The starting design is an antibody Fv that sits over a glycine- and cysteine-rich loop of its target, an archaeal FeS cluster biogenesis domain-containing protein. All structures and binding effects described here are computed, not measured.

Target sequence: MSKLFIDDGAIEFIKKALAKENAPAMRIFISGGGCCKQFEMAPVKKALAGDVTFTQDGLTVHIEKGLADNTEHIGIKYDEQRGLLLEIE

Starting design: VH: QVQLVQSGAEVKKPGSSVKVSCKASGYSFSKEAFSWVRQAPGQGLEYLGYIDLLLNEENYNEKFKGRVTITADKSTSTAYMELSSLRSEDTAVYYCARLNDERLGPPQELVWGQGTMVTVSS VL: DVVMTQSPLSLPVTLGQPASISCRSSQSLVNSYGNNRLNWFQQRPGQSPRRLIYKGSNRASGVPDRFSGSGSGTDFTLKISRVEAEDVGVYYCMQSLEDEVTFGQGTKLEIK

Modelled complex:
Amino acid sequence: MSKLFIDDGAIEFIKKALAKENAPAMRIFISGGGCCKQFEMAPVKKALAGDVTFTQDGLTVHIEKGLADNTEHIGIKYDEQRGLLLEIE
Amino acid sequence: QVQLVQSGAEVKKPGSSVKVSCKASGYSFSKEAFSWVRQAPGQGLEYLGYIDLLLNEENYNEKFKGRVTITADKSTSTAYMELSSLRSEDTAVYYCARLNDERLGPPQELVWGQGTMVTVSS
Amino acid sequence: DVVMTQSPLSLPVTLGQPASISCRSSQSLVNSYGNNRLNWFQQRPGQSPRRLIYKGSNRASGVPDRFSGSGSGTDFTLKISRVEAEDVGVYYCMQSLEDEVTFGQGTKLEIK
């Protein structure tokens, strides 16, 4: 089971994005195909089937099963220049 | 900074096979996806397939009817593409490309290998 | 399979003038999140392809604002507001909706 850590800057950024979209949770997933697969996030009303759900400091994050199953740790950090960064272990 | 360095040019006879290597420098090779694309002389880009080492997935363009095999060796940080039963129409520059974006949202520019010319002639 | 069709295939343009390239897909490229899984790539002579546009209309990092993408579903357009000498090359649309990707035929942009 993957463990999720979200730094304080990222928590604030994600909560702001959720409030703007009036959504209760953020989903993190891998999208696209071939040369364009990438990590994405999207505000969602509920988890999709198989998602792994984490709650930290009042923030709810759903992580796609494939991403969660293939990682031991997932870190989300906020960088002022680059935005949200995903660190996977 | 990630770099992809491919093996050198090859001249092959019809019916033989070619295996092109793509050595990645950088971190987290076992967490990346590698795609292969080719471009015949004067032609457009054609997708061959990928290997995703994070998700342990492979996908191939069905057009090649099982002639393409994509593999990786984590101990050498090298991805491979093997194309069998070569025909003159397989003459092309073969590129590897890395799909790796640590950002959530907008993708970074893809990292491409320098290309490997494969010539198939009698 | 998704078929991607570009027009024109050859595009001679006068420096400083606008250019427009069309791309059509055989099926909708909208995913379950409402995003168009359509990319535009530029390949300058002798270089590897460079992503210009993702998700139909978003400029990739470092891409000049004279490049813009528009369209949705099956019909997409890449526009260059003022063509510069460095814009010479071949432009490809590419769909990435599912695991397999498909490129358009390419549009060769040349300066008249």
């Amino acid at each position: 089971m993957s463990k999720l850590f979200i730094d304080d800057g990222a928590i604030e950024f994600i909560k702001k994005a959720l409030a703007k979209e009036n959504a209760p949770a953020m989903r993190i997933f891998i999208s696209g195909g071939g040369c364009c697969k990438q990590f994405e996030m999207a505000p969602v009303k509920k988890a999709l089937a198989g998602d792994v759900t984490f709650t930290q400091d009042g923030l709810t994050v759903h992580i796609e099963k494939g991403l969660a199953d293939n990682t031991e740790h997932i870190g989300i950090k906020y960088d002022e220049q680059r935005g949200l960064l995903l660190e996977i272990e | 900074q990630v770099q992809l360095v491919q093996s050198g040019a090859e001249v092959k006879k019809p019916g033989s096979s070619v295996k092109v290597s793509c050595k990645a420098s950088g971190y987290s090779f076992s967490k990346e996806a590698f795609s292969w694309v080719r471009q015949a002389p004067g032609q457009g880009l054609e997708y061959l397939g990928y290997i995703d080492l994070l998700l342990n997935e492979e996908n191939y363009n069905e057009k090649f009817k099982g002639r393409v095999t994509i593999t990786a060796d984590k101990s050498t940080s090298t991805a491979y593409m093997e194309l069998s039963s070569l025909r003159s129409e397989d003459t092309a520059v073969y590129y590897c490309a890395r799909l790796n974006d640590e950002r959530l949202g907008p993708p970074q520019e893809l990292v491409w290998g320098q290309g490997t010319m494969v010539t198939v002639s009698s | 399979d998704v078929v991607m069709t570009q027009s024109p295939l050859s595009l001679p343009v006068t420096l400083g003038q606008p250019a427009s390239i069309s791309c059509r897909s055989s099926q909708s490229l909208v995913n379950s999140y409402g995003n168009n899984r359509l990319n535009w790539f530029q390949q300058r002579p002798g270089q590897s392809p460079r992503r210009l546009i993702y998700k139909g209309s978003n400029r990739a990092s470092g891409v000049p604002d004279r490049f813009s993408g528009s369209g949705s579903g099956t019909d997409f357009t890449l526009k260059i507001s003022r063509v510069e000498a460095e814009d010479v090359g071949v432009y490809y649309c590419m769909q990435s909706l599912e695991d397999e990707v498909t490129f358009g035929q390419g549009t060769k942009l040349e300066i008249k």

Numbering runs sequentially along each chain, with no antibody scheme, and binder residues are marked heavy or light. Both chains surround the target loop from Gly33 to Gln38, where heavy Asp52 and Glu57 form salt bridges with target Lys37. CDR-H3 reaches further, setting heavy Leu104 among hydrophobic strand residues that include target Phe39, Leu84 and Leu86. Light Arg37 and Lys55 pair with target Glu40.

## Variant 1: heavy 55 and 105

Here heavy Leu55→Asn together with heavy Gly105→Ser is predicted to lower binding. In CDR-H2, Leu55 rests against target Ile30 and Asn70, while Gly105 in CDR-H3 only grazes target Gln38 and Phe39. The variant cannot be placed reliably, so its contacts are unknown. A polar amide may suit Ile30 poorly, but the replacements cannot be judged separately. The start remains the working design.

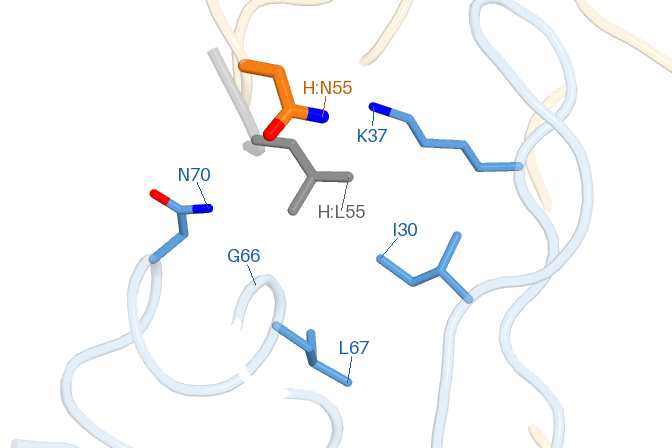
Heavy Leu55→Asn near target Ile30, Leu67 and Asn70, with the old side chain gray, the new one orange and target residues blue. Here and below, any dashes link polar atoms that lie close in one sampled model; only those that persist from model to model count as bonds in the text.

## Variant 2: heavy 50

The expected effect of heavy Tyr50→Lys is that binding gets much weaker. This CDR-H2 tyrosine lies against target Gly34 and Lys37. No dependable pose emerges for the lysine, but it presumably gives up the ring's packing surface and brings a positive charge close to that of Lys37. Tyrosine stays.

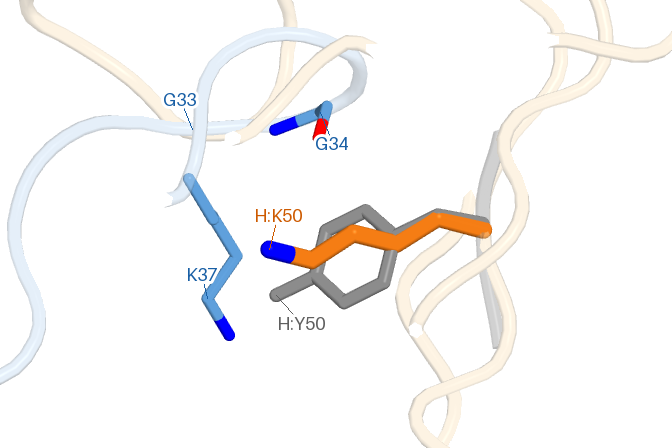
Heavy Tyr50→Lys, laid onto the working design's pose, beside target Gly33, Gly34 and Lys37.

## Variant 3: heavy 55

Engagement of the target by the heavy Leu55→Ala variant is computed to wane sharply. Its placement is uncertain, but alanine is probably too short to cover target Ile30 and Asn70 as leucine does. Together with the asparagine variant, this suggests a need for nonpolar bulk here, and leucine is kept.

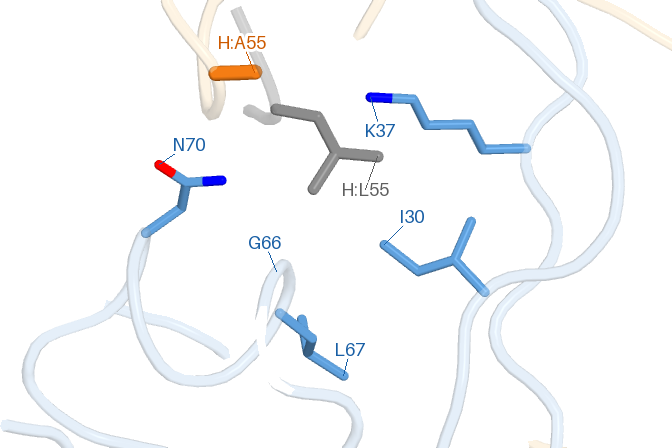
Heavy Leu55→Ala with target Ile30, Gly66, Leu67 and Asn70.

## Variant 4: light 33

Here light Tyr33→Gly lowers predicted binding. The CDR-L1 tyrosine hydrogen-bonds to target Arg27 and lies over Phe29 and Ala42 on the target's strands. Glycine has no side chain for either job, a plausible cause of the decline, although the variant's geometry is unresolved. The working design is unchanged.

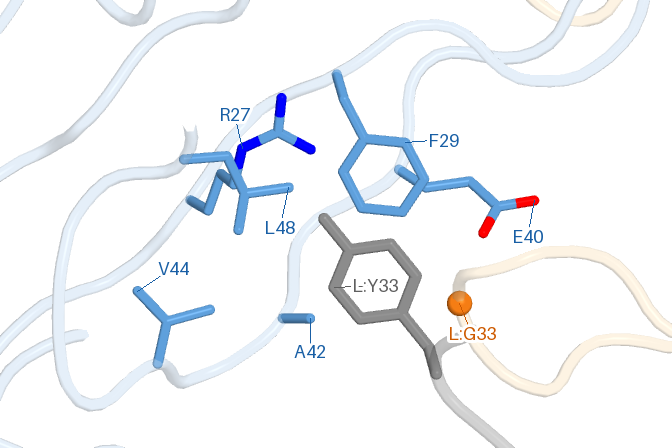
Light Tyr33→Gly with target Arg27, Phe29, Ala42 and Val44.

## Variant 5: heavy 103

The predicted effect of heavy Arg103→Tyr is that binding gets weaker. In CDR-H3, Arg103 leans on target Arg82 despite their like charges. Tyrosine would remove that repulsion, so the arginine's packing or its influence on loop shape may matter more. With no trustworthy pose the cause stays open, and arginine is retained.

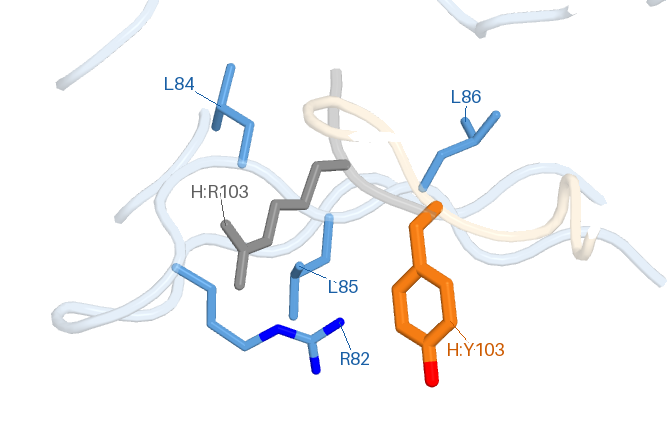
Heavy Arg103→Tyr near target Arg82, Leu84, Leu85 and Leu86.

## Variant 6: heavy 52

Engagement by the heavy Asp52→Asn variant is predicted to fall steeply. This CDR-H2 aspartate forms a salt bridge with target Lys37. Asparagine is nearly the same size but neutral, which points to the charge as the important feature, even though the new contacts cannot be established. Aspartate stays.

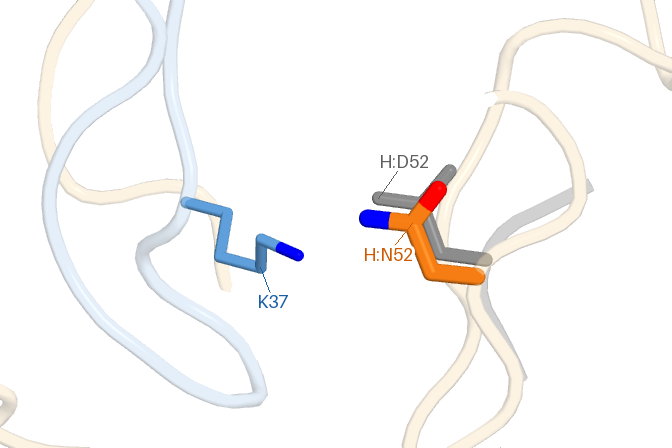
Heavy Asp52→Asn, laid onto the working design's pose, beside target Lys37.

## Variant 7: heavy 32

Here heavy Glu32→Gln raises predicted binding. Neither side chain at this CDR-H1 position keeps a steady hold on the target, so direct contacts do not explain the gain. Removing the charge may alter loop shape or longer-range electrostatics. This variant becomes the working design.

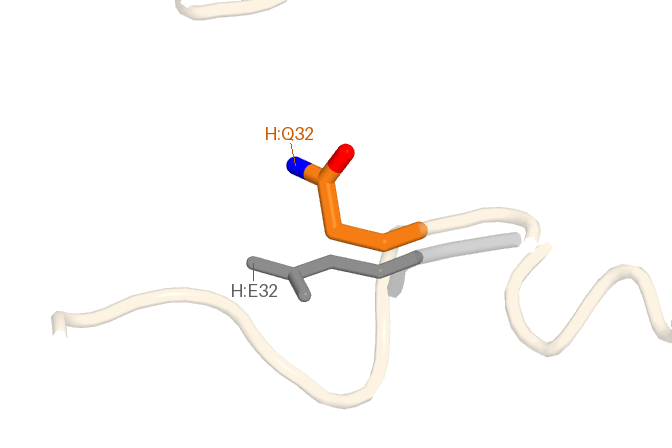
Heavy Glu32→Gln, with no target residue near enough to be drawn.

## Variant 8: light 98

With light Glu98→Leu, binding is expected to get neither appreciably stronger nor weaker. In the working design this CDR-L3 glutamate only brushes target Gly32 and Gly33, and leucine likewise just reaches Gly33. Nearby, light Ser96 loses its packing against target Cys36. The side chain at light 98 seems to contribute little, and the replacement is not carried forward.

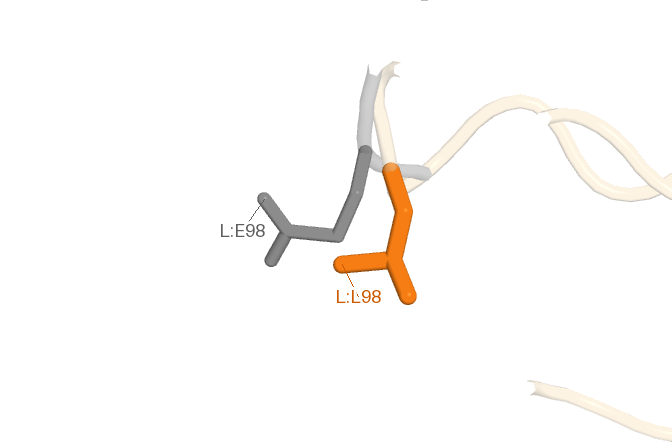
Light Glu98→Leu, with no target residue within drawing range.

## Variant 9: heavy 50 and 102

Engagement by the variant carrying heavy Tyr50→Thr and heavy Glu102→Arg is modelled to wane. Threonine keeps the contact with target Gly34 and trades Lys37 for Cys35, whose backbone it hydrogen-bonds. In CDR-H3, Glu102 only skims target Arg82 and Leu86 in the working design, whereas arginine lies against target Phe39.

The hold on the target loop also shifts. Heavy Asn100 and light Arg37 gain contact with target Cys36, but heavy Ser35 loses its hydrogen bonds to the backbone of target Gly34 and Cys35. Those losses and the missing ring may outweigh the gains, though neither replacement is isolated. Both are dropped.

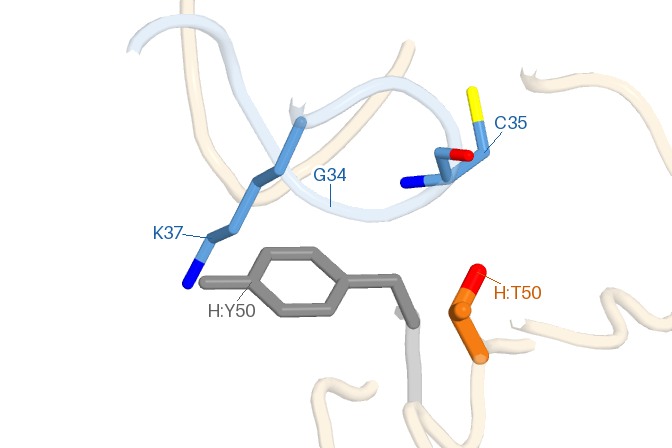
Heavy Tyr50→Thr with target Gly34, Cys35 and Lys37.

## Variant 10: heavy 105 and light 101

Here heavy Gly105→Asp with light Val101→Thr is predicted to raise binding. Where glycine hardly reaches target Leu84, aspartate makes a backbone-to-backbone hydrogen bond with it and rests on target Phe13 in a helix. In CDR-L3, threonine keeps valine's contact with target Gly33 and extends it to Gly34.

Elsewhere, heavy Ala33 meets target Lys37 and heavy Glu102 settles against target Phe39 and Leu86, while heavy Ser35 and light Ser96 give up some loop packing. Closer pairing of CDR-H3 with the target strand is a possible explanation, but the credit belongs to the pair. Both enter the working design.

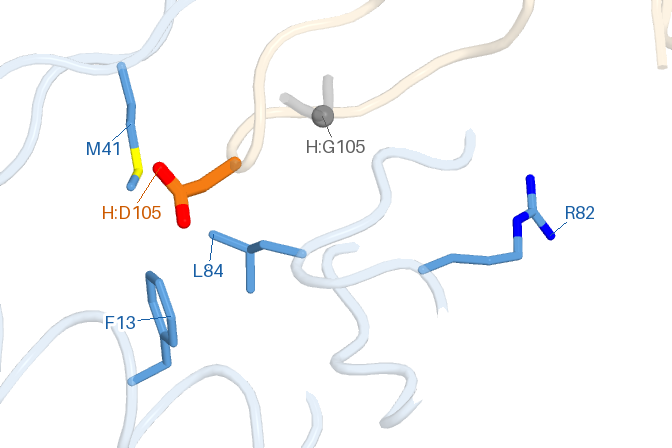
Heavy Gly105→Asp with target Phe13, Met41, Arg82 and Leu84.

## Variant 11: light 33 and 55

The computed effect of light Tyr33→Leu with light Lys55→Tyr is that binding gets far weaker. Leucine touches only target Met41, giving up the hydrogen bond to target Arg27 and the packing across Phe29, Ala42 and Val44. In CDR-L2, the new tyrosine hydrogen-bonds to target Gln38 in place of lysine's salt bridge with target Glu40. Heavy Leu104 also slips from target Ile28 and Met41, suggesting a disturbance beyond the light chain. Either replacement could be responsible, and neither is kept.

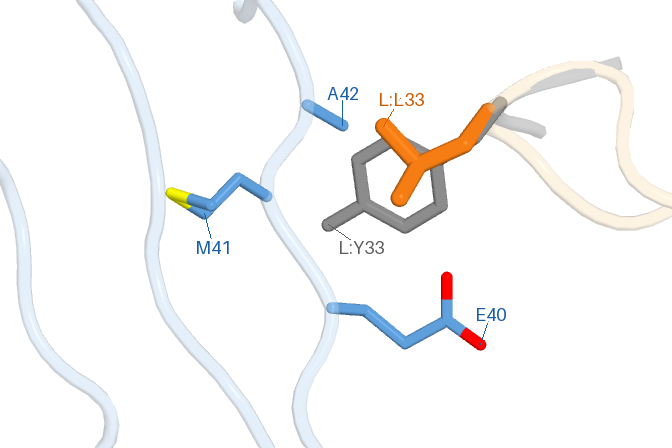
Light Tyr33→Leu, with the old binder laid onto the new pose, near target Glu40, Met41 and Ala42.

## Variant 12: light 37

Engagement by the light Arg37→Tyr variant is predicted to persist about unchanged. The CDR-L1 arginine hydrogen-bonds to target Ser31 and forms a salt bridge with target Glu40. Tyrosine instead lies against target Ser31 and Gly32 and hydrogen-bonds to Glu40. Serving the same partners by different chemistry may make this an even trade. The working design keeps arginine.

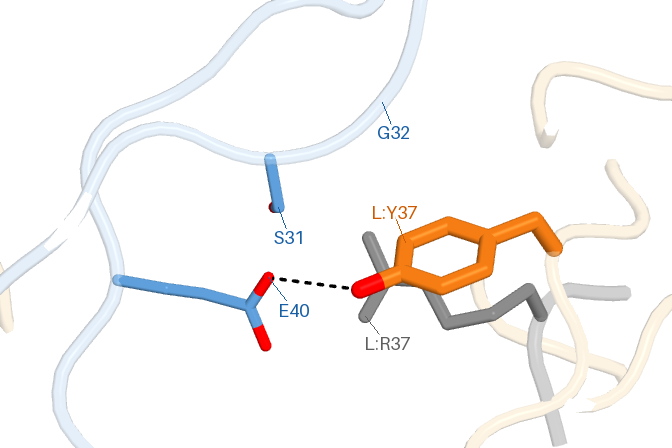
Light Arg37→Tyr with target Ser31, Gly32 and Glu40.

## Variant 13: heavy 56

Here heavy Asn56→Phe keeps predicted binding roughly steady. The CDR-H2 asparagine makes only glancing contact with target Asn70, and phenylalanine sits more fully against it. A ring laid on a polar side chain probably buries little hydrophobic target surface. The replacement is not adopted.

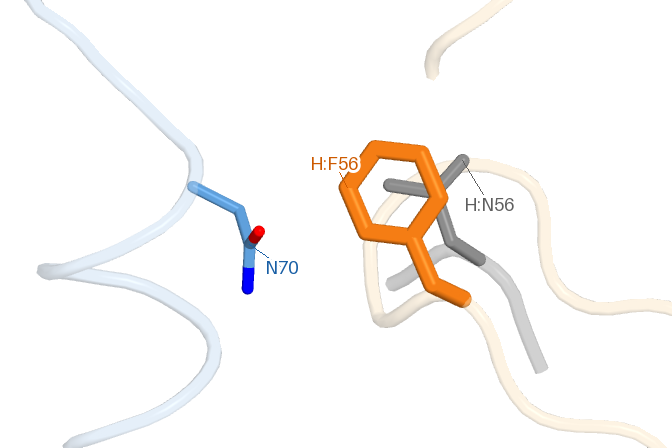
Heavy Asn56→Phe beside target Asn70.

## Variant 14: heavy 99

The expected effect of heavy Leu99→Gly is that binding gets stronger. At the base of CDR-H3, leucine's packing against target Gln38 gives way to a hydrogen bond from the glycine backbone. The backbone of heavy Gln108 also bonds to Gln38, heavy Val37 in the framework reaches target Cys35, and heavy Asp105 takes over target Met41 from heavy Leu104. Heavy Glu102 loses its packing. Removing bulk may let the target loop settle deeper between the chains. Glycine joins the working design.

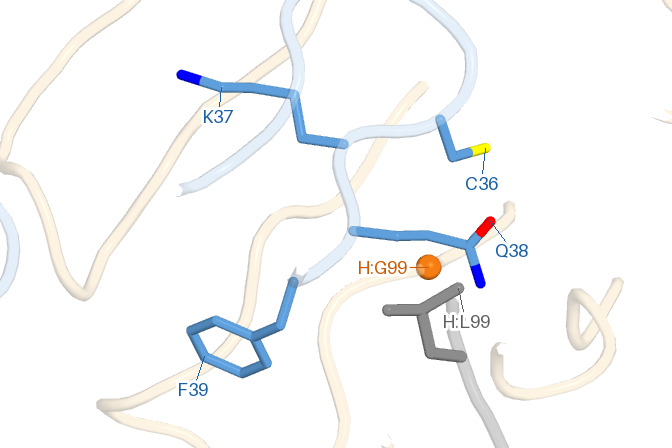
Heavy Leu99→Gly with target Cys36, Lys37, Gln38 and Phe39.

## Variant 15: light 101

Engagement by the light Thr101→Pro variant is computed to drop severely. Proline touches target Gly34 as threonine does, but the heavy chain loses contacts: Val37 with target Cys35, Asp105 with target Phe13, and Leu110 with target Gln38. Unlike valine and threonine, proline lacks a backbone NH and locks the backbone in a ring, so it may distort CDR-L3 and shift the whole fit. Threonine stays.

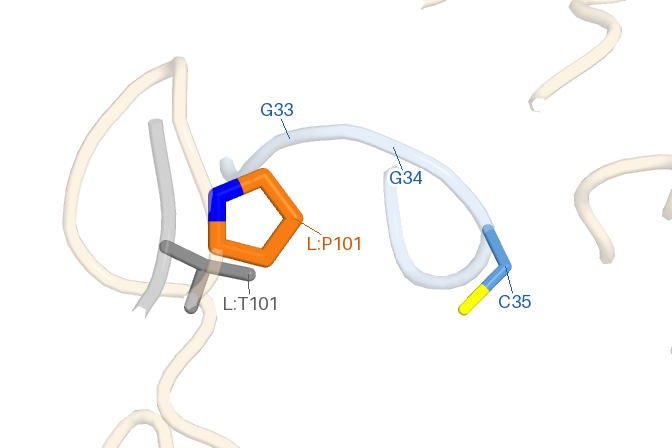
Light Thr101→Pro with target Gly33, Gly34 and Cys35.

## The resulting design

The best design overall is variant 14, which carries heavy Glu32→Gln, Leu99→Gly and Gly105→Asp with light Val101→Thr. It is predicted to bind far better than the start, and its interface is modelled with confidence.

Final design: VH: QVQLVQSGAEVKKPGSSVKVSCKASGYSFSKQAFSWVRQAPGQGLEYLGYIDLLLNEENYNEKFKGRVTITADKSTSTAYMELSSLRSEDTAVYYCARGNDERLDPPQELVWGQGTMVTVSS VL: DVVMTQSPLSLPVTLGQPASISCRSSQSLVNSYGNNRLNWFQQRPGQSPRRLIYKGSNRASGVPDRFSGSGSGTDFTLKISRVEAEDVGVYYCMQSLEDETTFGQGTKLEIK

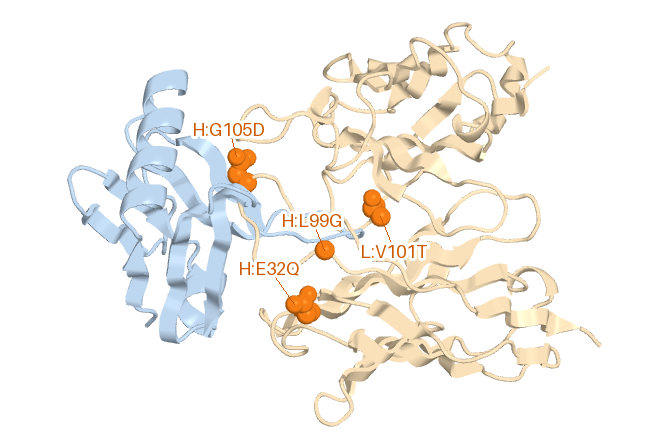
The whole final complex, with the target pale blue, the binder pale orange and side chains that differ from the start as orange spheres.

## What the target asks of a binder

The predictions favor a close fit around target Gly34 to Gln38. Target Lys37 is best served by a negative charge at heavy 52 and a tyrosine ring at heavy 50, with heavy Glu57 also pairing with it. Glycine is preferred to leucine at heavy 99, apparently to leave the loop room, and neutral glutamine to glutamate at heavy 32.

Around that centre, they favor leucine at heavy 55 against target Ile30, tyrosine at light 33 against target Arg27 and Phe29, and arginine over tyrosine at heavy 103. Target Glu40 pairs with light Lys55 and accepts either arginine or tyrosine at light 37. Heavy Leu104 occupies the hydrophobic strand surface, though it is never varied, and heavy Asp105 and light Thr101 are supported only as a pair.

The predictions argue against neutralizing heavy 52, placing lysine at heavy 50, stripping bulk from heavy 55 or light 33, and putting proline at light 101. Added hydrophobic side chains at heavy 56 or light 98 bring no clear predicted benefit.